The target is a PPOX class F420-dependent oxidoreductase from Gordonia, and the binder is a nanobody.

Target sequence: MSEPTLSDPAIRDFLTSGTKTGHLGYTAADGRPLVVPVWFVLDGDRIAFNTGATTAKGRALLRDSRVVMAVDLPEPPFGFVQVQGIARVTDDLDEVRRIATMCGARYMGAERAEEFGARNGVTGELGIWIEPSKVIASLDVTA
Starting nanobody sequence: DVQLVESGGGLVQPGGSLRLSCAASESTVLRNLMAWYRQGPGEQRELVAVIFRDGSTMYADSVKGRFTISRDNAKNMVYLLMSNLRPEDTAVYYCNRQLPTPWGQGTQVTVSS

This is the structural model for those sequences.
């Protein structure tokens, strides 16, 4: 069997359908594992999201780029995808706003995309890409 | 290909100073935040300092008040001025922009009597 990747159409469909949030795992300064939900989109073969540069999450991703994201369906068939990878960080305002606009479109609808782009695409915010290194997928857990 | 080349390391006594340089191959590299990392013997690479696009900075607690990150966009350069060096600052120092950019060779800093 081939290894799952973010180019697999079934995995991409699972990740992009509806408004499922990504549960981002990252490492605190003292080494503790932390997990927080975030809005995300696919940007090519990468996961993309925003976070504030001075938040605990933002500081952590600058310190340690190793991350994981789990996305699950909380109803039958209770499928999930886990993406392990490396965070890449930008504070280029054009890129930050572009990612924020795409997240706004996904979670709040196309009519509000530019509103969230303007809200979250500002100085002090970061754009984050997760470059996948390993993907685990179980799209039909109860079959 | 974007390349980052570190230089300016060397052997220095405790309490001494060094200025590290990071040359970027293209001016577009500096349109993003830039950071210095270091890796000591047998240790994981750790963040030392960040300079954001707006010029604001962030430092690891272990170097705050002793190190200063800066950049010169006209010269495509990022600097790390290290003062009051301690033996625990001994490491290979790397610069990186936290985008898909290969790590450079780094520059060795050794603080020893």
């Amino acid at each position: 069997m081939s290894e799952p990747t973010l180019s697999d159409p079934a995995i991409r469909d699972f990740l992009t359908s509806g408004t499922k949030t990504g549960h981002l795992g990252y490492t605190a300064a003292d080494g503790r594992p932390l997990v927080v939900p975030v809005w995300f989109v696919l940007d090519g073969d990468r996961i993309a999201f925003n976070t504030g540069a001075t938040t605990a999450k933002g500081r952590a991703l600058l310190r340690d780029s190793r991350v994981v994201m789990a996305v699950d369906l909380p109803e039958p068939p209770f499928g999930f995808v886990q993406v392990q990878g490396i965070a890449r960080v930008t504070d280029d305002l054009d890129e930050v706003r572009r990612i924020a606009t795409m997240c706004g479109a996904r979670y709040m609808g196309a009519e509000r995309a530019e509103e969230f782009g303007a809200r979250n695409g500002v100085t002090g915010e970061l754009g984050i890409w997760i470059e996948p290194s390993k993907v685990i997928a179980s799209l039909d857990v109860t079959a | 290909d974007v390349q980052l080349v570190e230089s300016g390391g060397g052997l220095v006594q405790p309490g001494g100073s060094l200025r590290l340089s990071c040359a970027a191959s293209e001016s577009t590299v500096l349109r993003n935040l830039m950071a210095w990392y270091r890796q000591g013997p047998g240790e994981q690479r750790e963040l030392v300092a960040v300079i954001f696009r707006d010029g604001s900075t962030m430092y690891a607690d272990s170097v705050k008040g002793r190190f200063t990150i800066s950049r010169d966009n006209a010269k495509n350069m990022v600097y790390l001025l290290m003062s009051n060096l301690r033996p625990e600052d001994t490491a290979v120092y790397y610069c990186n922009r936290q985008l898909p950019t290969p790590w450079g060779q780094g520059t060795q800093v050794t603080v020893s009597s």

Everything said here about structures and rankings is computed by a prediction model rather than measured, and real binding may turn out differently.

## N32H

N32 sits in CDR1 of the binder, counting residues straight along the chain. What happens when this small polar side chain is exchanged for histidine, which is also polar but bulkier and carries a ring?

The mutant ranks worse than the starting design, which therefore stays the working design. In that design, N32 hydrogen-bonds through its side chain to target T90 and to the backbones of target V89 and D91, and it also rests against T90. The model does not place H32 with confidence, so its new contacts cannot be read. A likely reason for the drop is that the larger ring cannot take over the closely spaced hydrogen bonds of the asparagine.

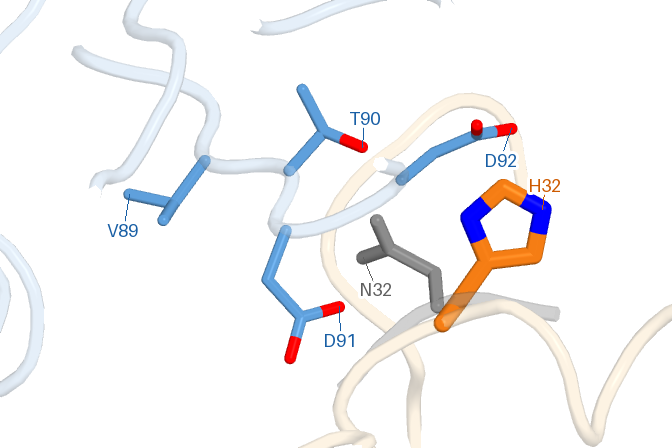
Close-up of N32H, with the old side chain in gray, the new one in orange and target residues V89, T90, D91 and D92 in blue. Throughout, dashed lines are the polar contacts of just the one model drawn; a bond that most other predictions lack is treated as absent in the text.

## R31L and R53W

Two binder arginines change together, R31 in CDR1 to leucine and R53 in CDR2 to tryptophan. Can greasy side chains stand in for two positive charges here?

This mutant ranks far worse, and the working design is unchanged. Both arginines form salt bridges with target D92, and the backbone of R53 also hydrogen-bonds to target D91. Neither new side chain gets a trustworthy position. Since leucine and tryptophan carry no charge, neither can pair with an acidic residue, which probably accounts for at least part of the loss. The two substitutions came together, so their shares cannot be separated.

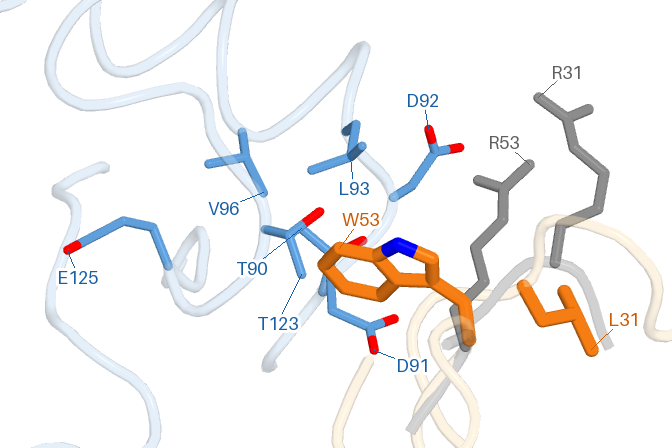
Close-up of R31L and R53W, the mutant laid onto the earlier design's pose, with target residues T90, D91, D92, L93, V96, T123 and E125.

## F52Y and Q98N

F52 in CDR2 gains a hydroxyl by becoming tyrosine, while Q98 in CDR3 becomes asparagine, the same chemistry on a shorter side chain. Do such modest substitutions matter?

They do: the mutant ranks better and becomes the working design. Y52 keeps the contacts F52 had with target A53 and L62 and adds L126. At position 98, a hydrogen bond between the backbones of Q98 and target V89 gives way to one from the N98 side chain to the V89 backbone, and contact with V89 persists. Perhaps the tyrosine helps by keeping its aromatic ring against the greasy patch, but the pair was tried only together, so neither substitution earns the credit alone.

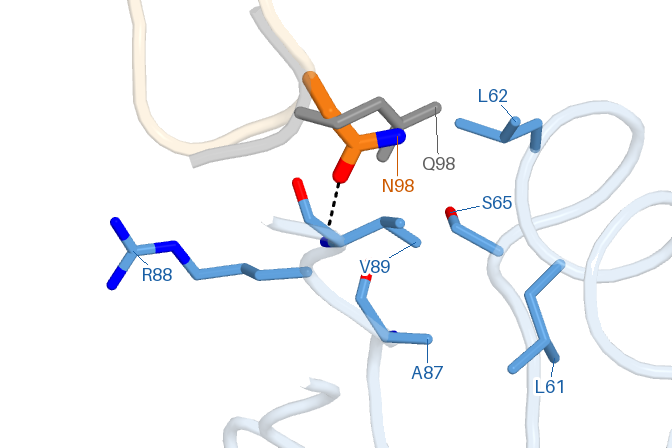
Close-up of Q98N, with target residues L61, L62, S65, A87, R88 and V89.

## L99A

L99 lies in the middle of CDR3. If it is trimmed to alanine, with nothing else altered, does the binder lose something useful?

Yes, by the model's ranking: this mutant is worse, and the working design stands. The contacts say little about why. L99 makes only slight contact with target S65 and R88, and A99 makes equally slight contact with R88 and V89. Elsewhere, binder V50 no longer rests against target L62. Alanine offers less greasy surface than leucine, which may contribute.

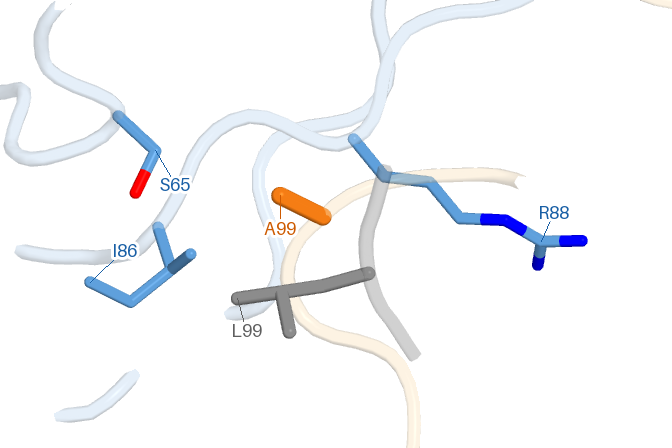
Close-up of L99A, with target residues S65, I86 and R88.

## Y52W, L99E and P100D

Here Y52 in CDR2 becomes the larger tryptophan, and two neighbors in CDR3, L99 and P100, both turn acidic. Is extra negative charge welcome in this loop?

Not in this combination, which ranks far worse and is dropped. Before the change, Y52 touches target A53, L62 and L126, P100 leans on target R88, and L99 grazes S65 and R88. Acidic residues near R88 might look attractive on charge alone, yet the model finds no reliable placement for any of the three new side chains. The contacts therefore cannot show which substitution does the damage.

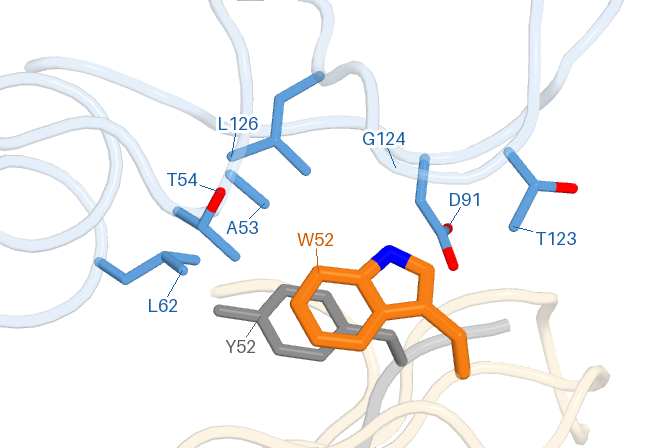
Close-up of Y52W, with target residues A53, T54, L62, D91, T123, G124 and L126.

## R53G and L99G

What if two side chains are removed altogether, with glycine replacing R53 in CDR2 and L99 in CDR3?

The mutant ranks worse, so the working design carries on. The backbone hydrogen bond from position 53 to target D91 survives, because it never depended on the side chain, but the contact of R53 with target L93 goes. G99 has only faint contact with R88 and V89. N32 also loses its contacts with T90 and its hydrogen bond to the D91 backbone, while N98 gains one to the backbone of L61. Glycine has no side chain to offer, a plausible reason for the decline, though the two positions cannot be told apart.

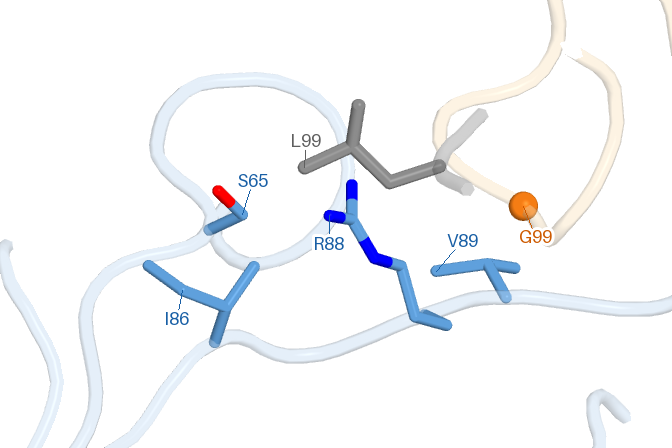
Close-up of L99G, with target residues S65, I86, R88 and V89.

## R53S

Position 53 changes again, this time alone, from arginine to serine. Does a short polar side chain do better or worse than a long charged one?

It does better, and R53S joins the working design. R53 made a backbone hydrogen bond to target D91 and touched L93. S53 keeps the backbone bond, gives up L93, and adds a hydrogen bond from its own side chain to D91. The likely benefit is that serine is small and polar enough to engage D91 directly. Because this is a single substitution, the gain belongs to it.

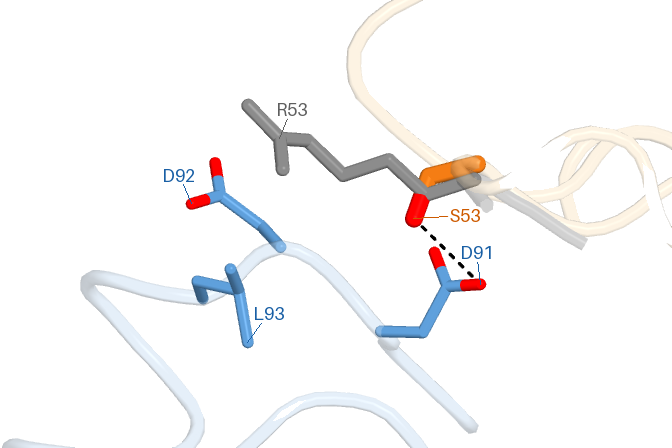
Close-up of R53S, with target residues D91, D92 and L93.

## N32H and Y52L

Histidine returns at position 32, now paired with leucine in place of Y52. Does the improved background tolerate them?

No: the pair ranks far worse, and the working design is kept. N32 had hydrogen bonds to T90 and to the D91 backbone; H32 has neither and rests on D92 instead. Y52 had solid contact with target A53 and L62, whereas L52 only grazes A53 and D91. Leucine is greasy but lacks the aromatic ring, which may be why it covers this patch less well. Histidine alone also ranked worse earlier, but how much each contributes here is unknown.

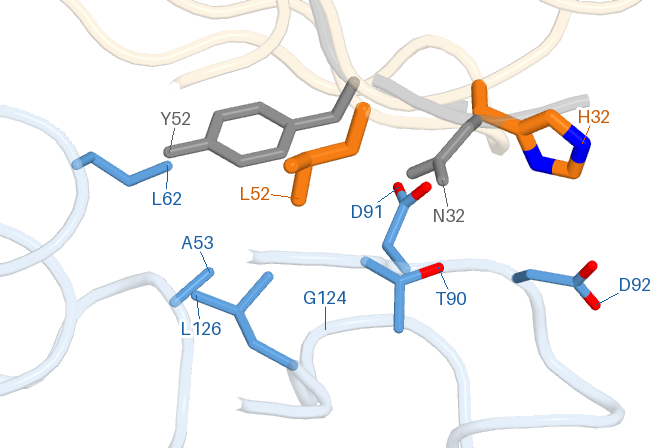
Close-up of N32H and Y52L, with target residues A53, L62, T90, D91, D92, G124 and L126.

## L99A, P100A and T101G

Three neighbors in CDR3 shrink at once: L99 and P100 to alanine, T101 to glycine. Can a loop gain by losing bulk?

As a trio, it can. The mutant ranks better and becomes the working design. L99 had rested on target W129, P100 made only slight contacts, and T101 had no steady partner. Now A99 sits against D64 and S65, A100 touches I86, and the backbone of G101 hydrogen-bonds to R88. Smaller side chains may let this stretch sit closer to the target. L99A on its own ranked worse in an earlier design, so the gain cannot be assigned to it, or to either of its partners.

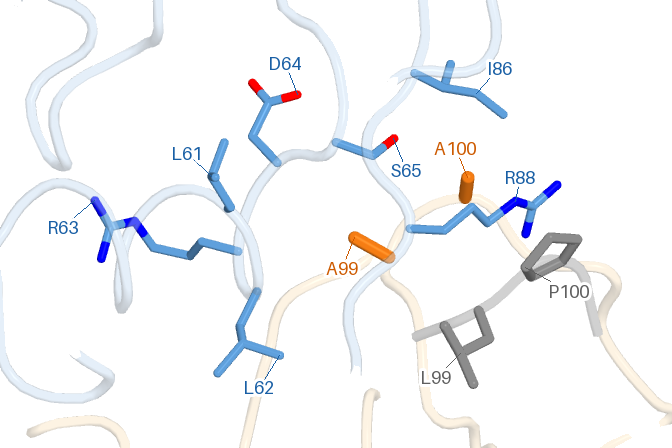
Close-up of L99A and P100A, the old binder laid onto the new pose, with target residues L61, L62, R63, D64, S65, I86 and R88.

## L33F, R97K and G101S

Each substitution looks conservative: L33 in CDR1 becomes another greasy residue, R97 in CDR3 keeps its positive charge, and G101 becomes small, polar serine. Is conservative the same as harmless?

Apparently not, since this mutant ranks far worse and is set aside. F33 keeps L33's contacts with target L62 and D91 and even adds V89. The backbone bond from position 101 to R88 remains, and K97 loses only a faint touch on L62. The losses are elsewhere: S53's side-chain bond to the D91 backbone, A99's contact with S65 and A100's with I86. Phenylalanine's extra size might disturb its surroundings, but these contacts do not fully explain so large a fall.

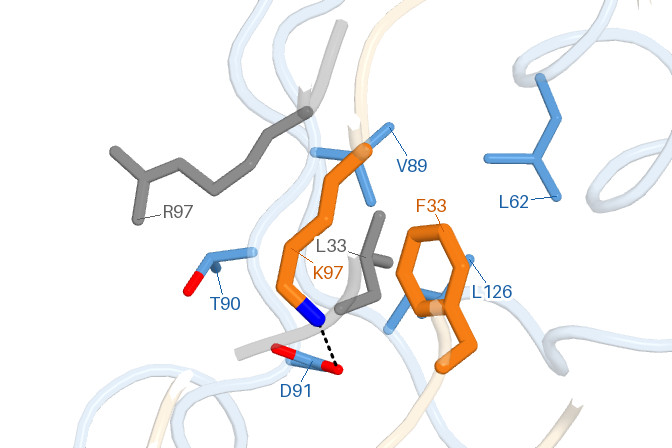
Close-up of L33F and R97K, with target residues L62, V89, T90, D91 and L126.

## R31N, V50I and A100I

R31 in CDR1 gives up its charge for asparagine, while V50 in CDR2 and A100 in CDR3 each become the larger isoleucine. Do extra greasy contacts make up for a missing charge?

They do not; the mutant ranks far worse, leaving the working design in place. R31 held salt bridges with target D92 and D94, and N31 merely grazes D91 and D92. I50 still rests on L62, and I100 touches S65 and R88 as well as I86. However, A99 loses D64 and S65, and G101 loses its backbone bond to R88. The missing charge at position 31 is a reasonable suspect, but not an isolated one.

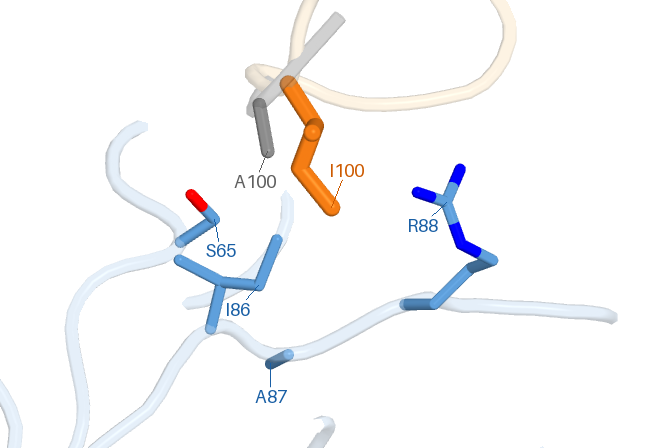
Close-up of A100I, with target residues S65, I86, A87 and R88.

## A99S

Only one atom's worth of change here: A99 in CDR3 becomes serine, gaining a hydroxyl. Does the added polarity show?

Hardly. The mutant ranks about the same, and the working design keeps its alanine. A99 rested against target D64 and S65; S99 instead hydrogen-bonds to the side chain and backbone of S65. N98 also swaps its bond to the V89 backbone for bonds to R88 and the A87 backbone. New bonds and lost ones may roughly cancel.

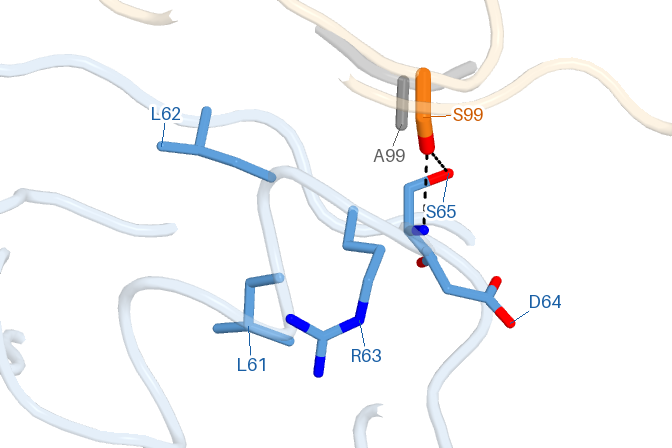
Close-up of A99S, with target residues L61, L62, R63, D64 and S65.

## N32A, S53R and M58Q

N32 in CDR1 loses its polar group, S53 in CDR2 goes back to arginine, and M58, also in CDR2, becomes polar glutamine. What does the trio do?

It ranks worse and is not adopted. A32 cannot form the side-chain hydrogen bonds that N32 made to T90 and the D91 backbone, and it rests on D92 instead. R53 keeps its backbone bond to D91 but not the side-chain bonds of S53. Q58 holds the same contact with target R59 as M58 did, while R31 loses its salt bridges to D92 and D94. Lost polar contacts fit the result, without showing which substitution matters most.

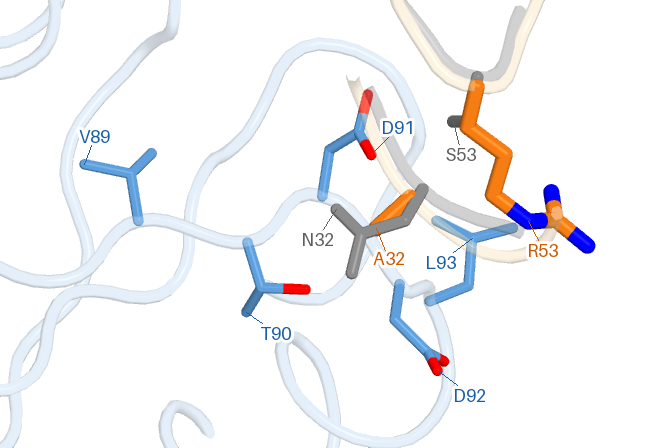
Close-up of N32A and S53R, with target residues V89, T90, D91, D92 and L93.

## Y52F, N98Q and A99L

Positions 52 and 98 return to their starting residues, phenylalanine and glutamine, and A99 becomes leucine again. Does the newer CDR3 accept the older side chains?

The mutant ranks far worse, and the working design remains. F52 keeps the contacts with A53 and L62, so the recorded contacts show no loss there. Q98, one carbon longer than N98, loses the bond to the V89 backbone and only grazes R88 and V89. L99 shifts from D64 and S65 to L62 and V89, and A100 leaves I86. The bulkier CDR3 side chains may crowd this loop, though the three changes remain entangled.

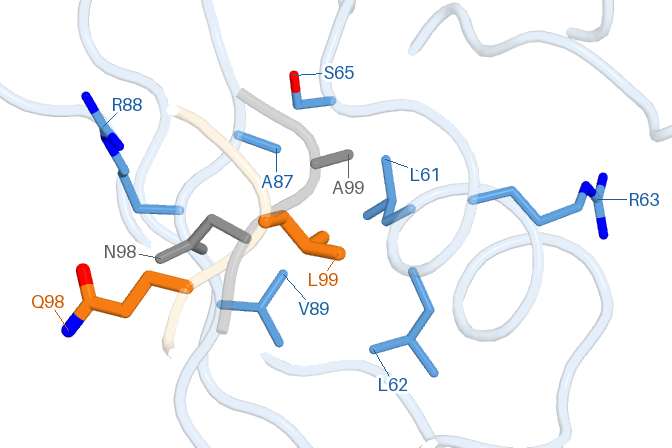
Close-up of N98Q and A99L, with target residues L61, L62, R63, S65, A87, R88 and V89.

## R31K, Y52H and A100T

R31 becomes lysine, with its positive charge intact; Y52 becomes histidine; A100 becomes threonine. Is charge at position 31 enough?

This mutant ranks worse, so the working design stands. K31 only grazes D91 and D92, without the salt bridges R31 made to D92 and D94. H52 exchanges contact with A53 and L62 for a hydrogen bond to D91. T100 keeps I86 and adds a bond to S65. Losing the salt bridges and the greasy contact probably outweighs the new bonds, but the trial cannot divide the blame.

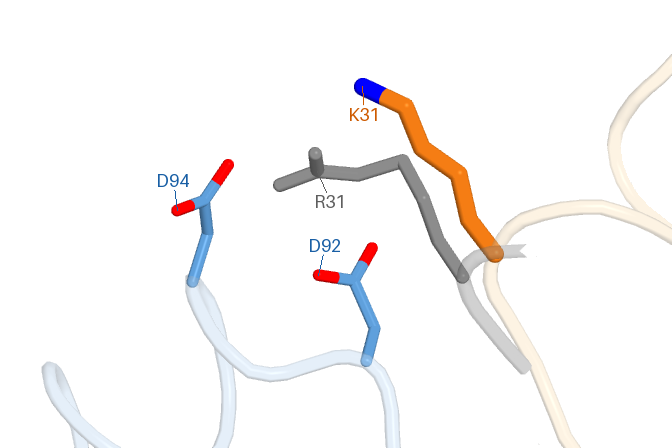
Close-up of R31K, with target residues D92 and D94.

## The final design and what this target wants

The best design overall is the one formed by L99A, P100A and T101G on top of F52Y, Q98N and R53S. It is predicted to rank far better than the start.

Final nanobody sequence: DVQLVESGGGLVQPGGSLRLSCAASESTVLRNLMAWYRQGPGEQRELVAVIYSDGSTMYADSVKGRFTISRDNAKNMVYLLMSNLRPEDTAVYYCNRNAAGPWGQGTQVTVSS

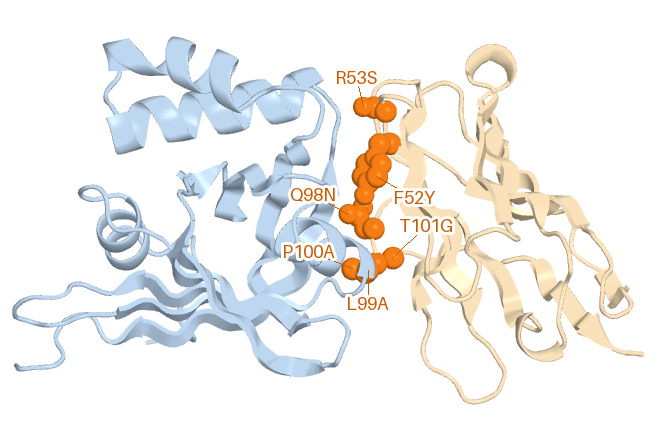
The whole final complex, target in pale blue and binder in pale orange, with the side chains that differ from the start as orange spheres.

The predictions favor a binder that meets the acidic stretch of the target, D91, D92 and D94, with charge and small polar groups. Position 31 appears to want arginine: leucine, asparagine and lysine all sat in losing mutants, though always with companions. Position 32 favors asparagine, whose side chain reaches T90 and the D91 backbone; histidine lost even alone. Position 53 favors serine, the clearest single gain, while its backbone bond to D91 persists with several side chains.

Against the greasy patch around A53 and L62, tyrosine at position 52 is the safest choice. Tryptophan, leucine, phenylalanine and histidine all fell short there, but never alone. L33 also belongs to this surface, and its one replacement, phenylalanine, came in a losing group.

In CDR3, the predictions favor asparagine at 98 and small residues at 99, 100 and 101, near S65, I86 and R88. Alanine and serine are nearly interchangeable at 99, but alanine there helped only alongside its neighbors' changes. What to avoid, as far as these trials show, is removing the charge at 31, enlarging 32, and adding bulk or acid to the CDR3 tip, with the last point resting on combined substitutions.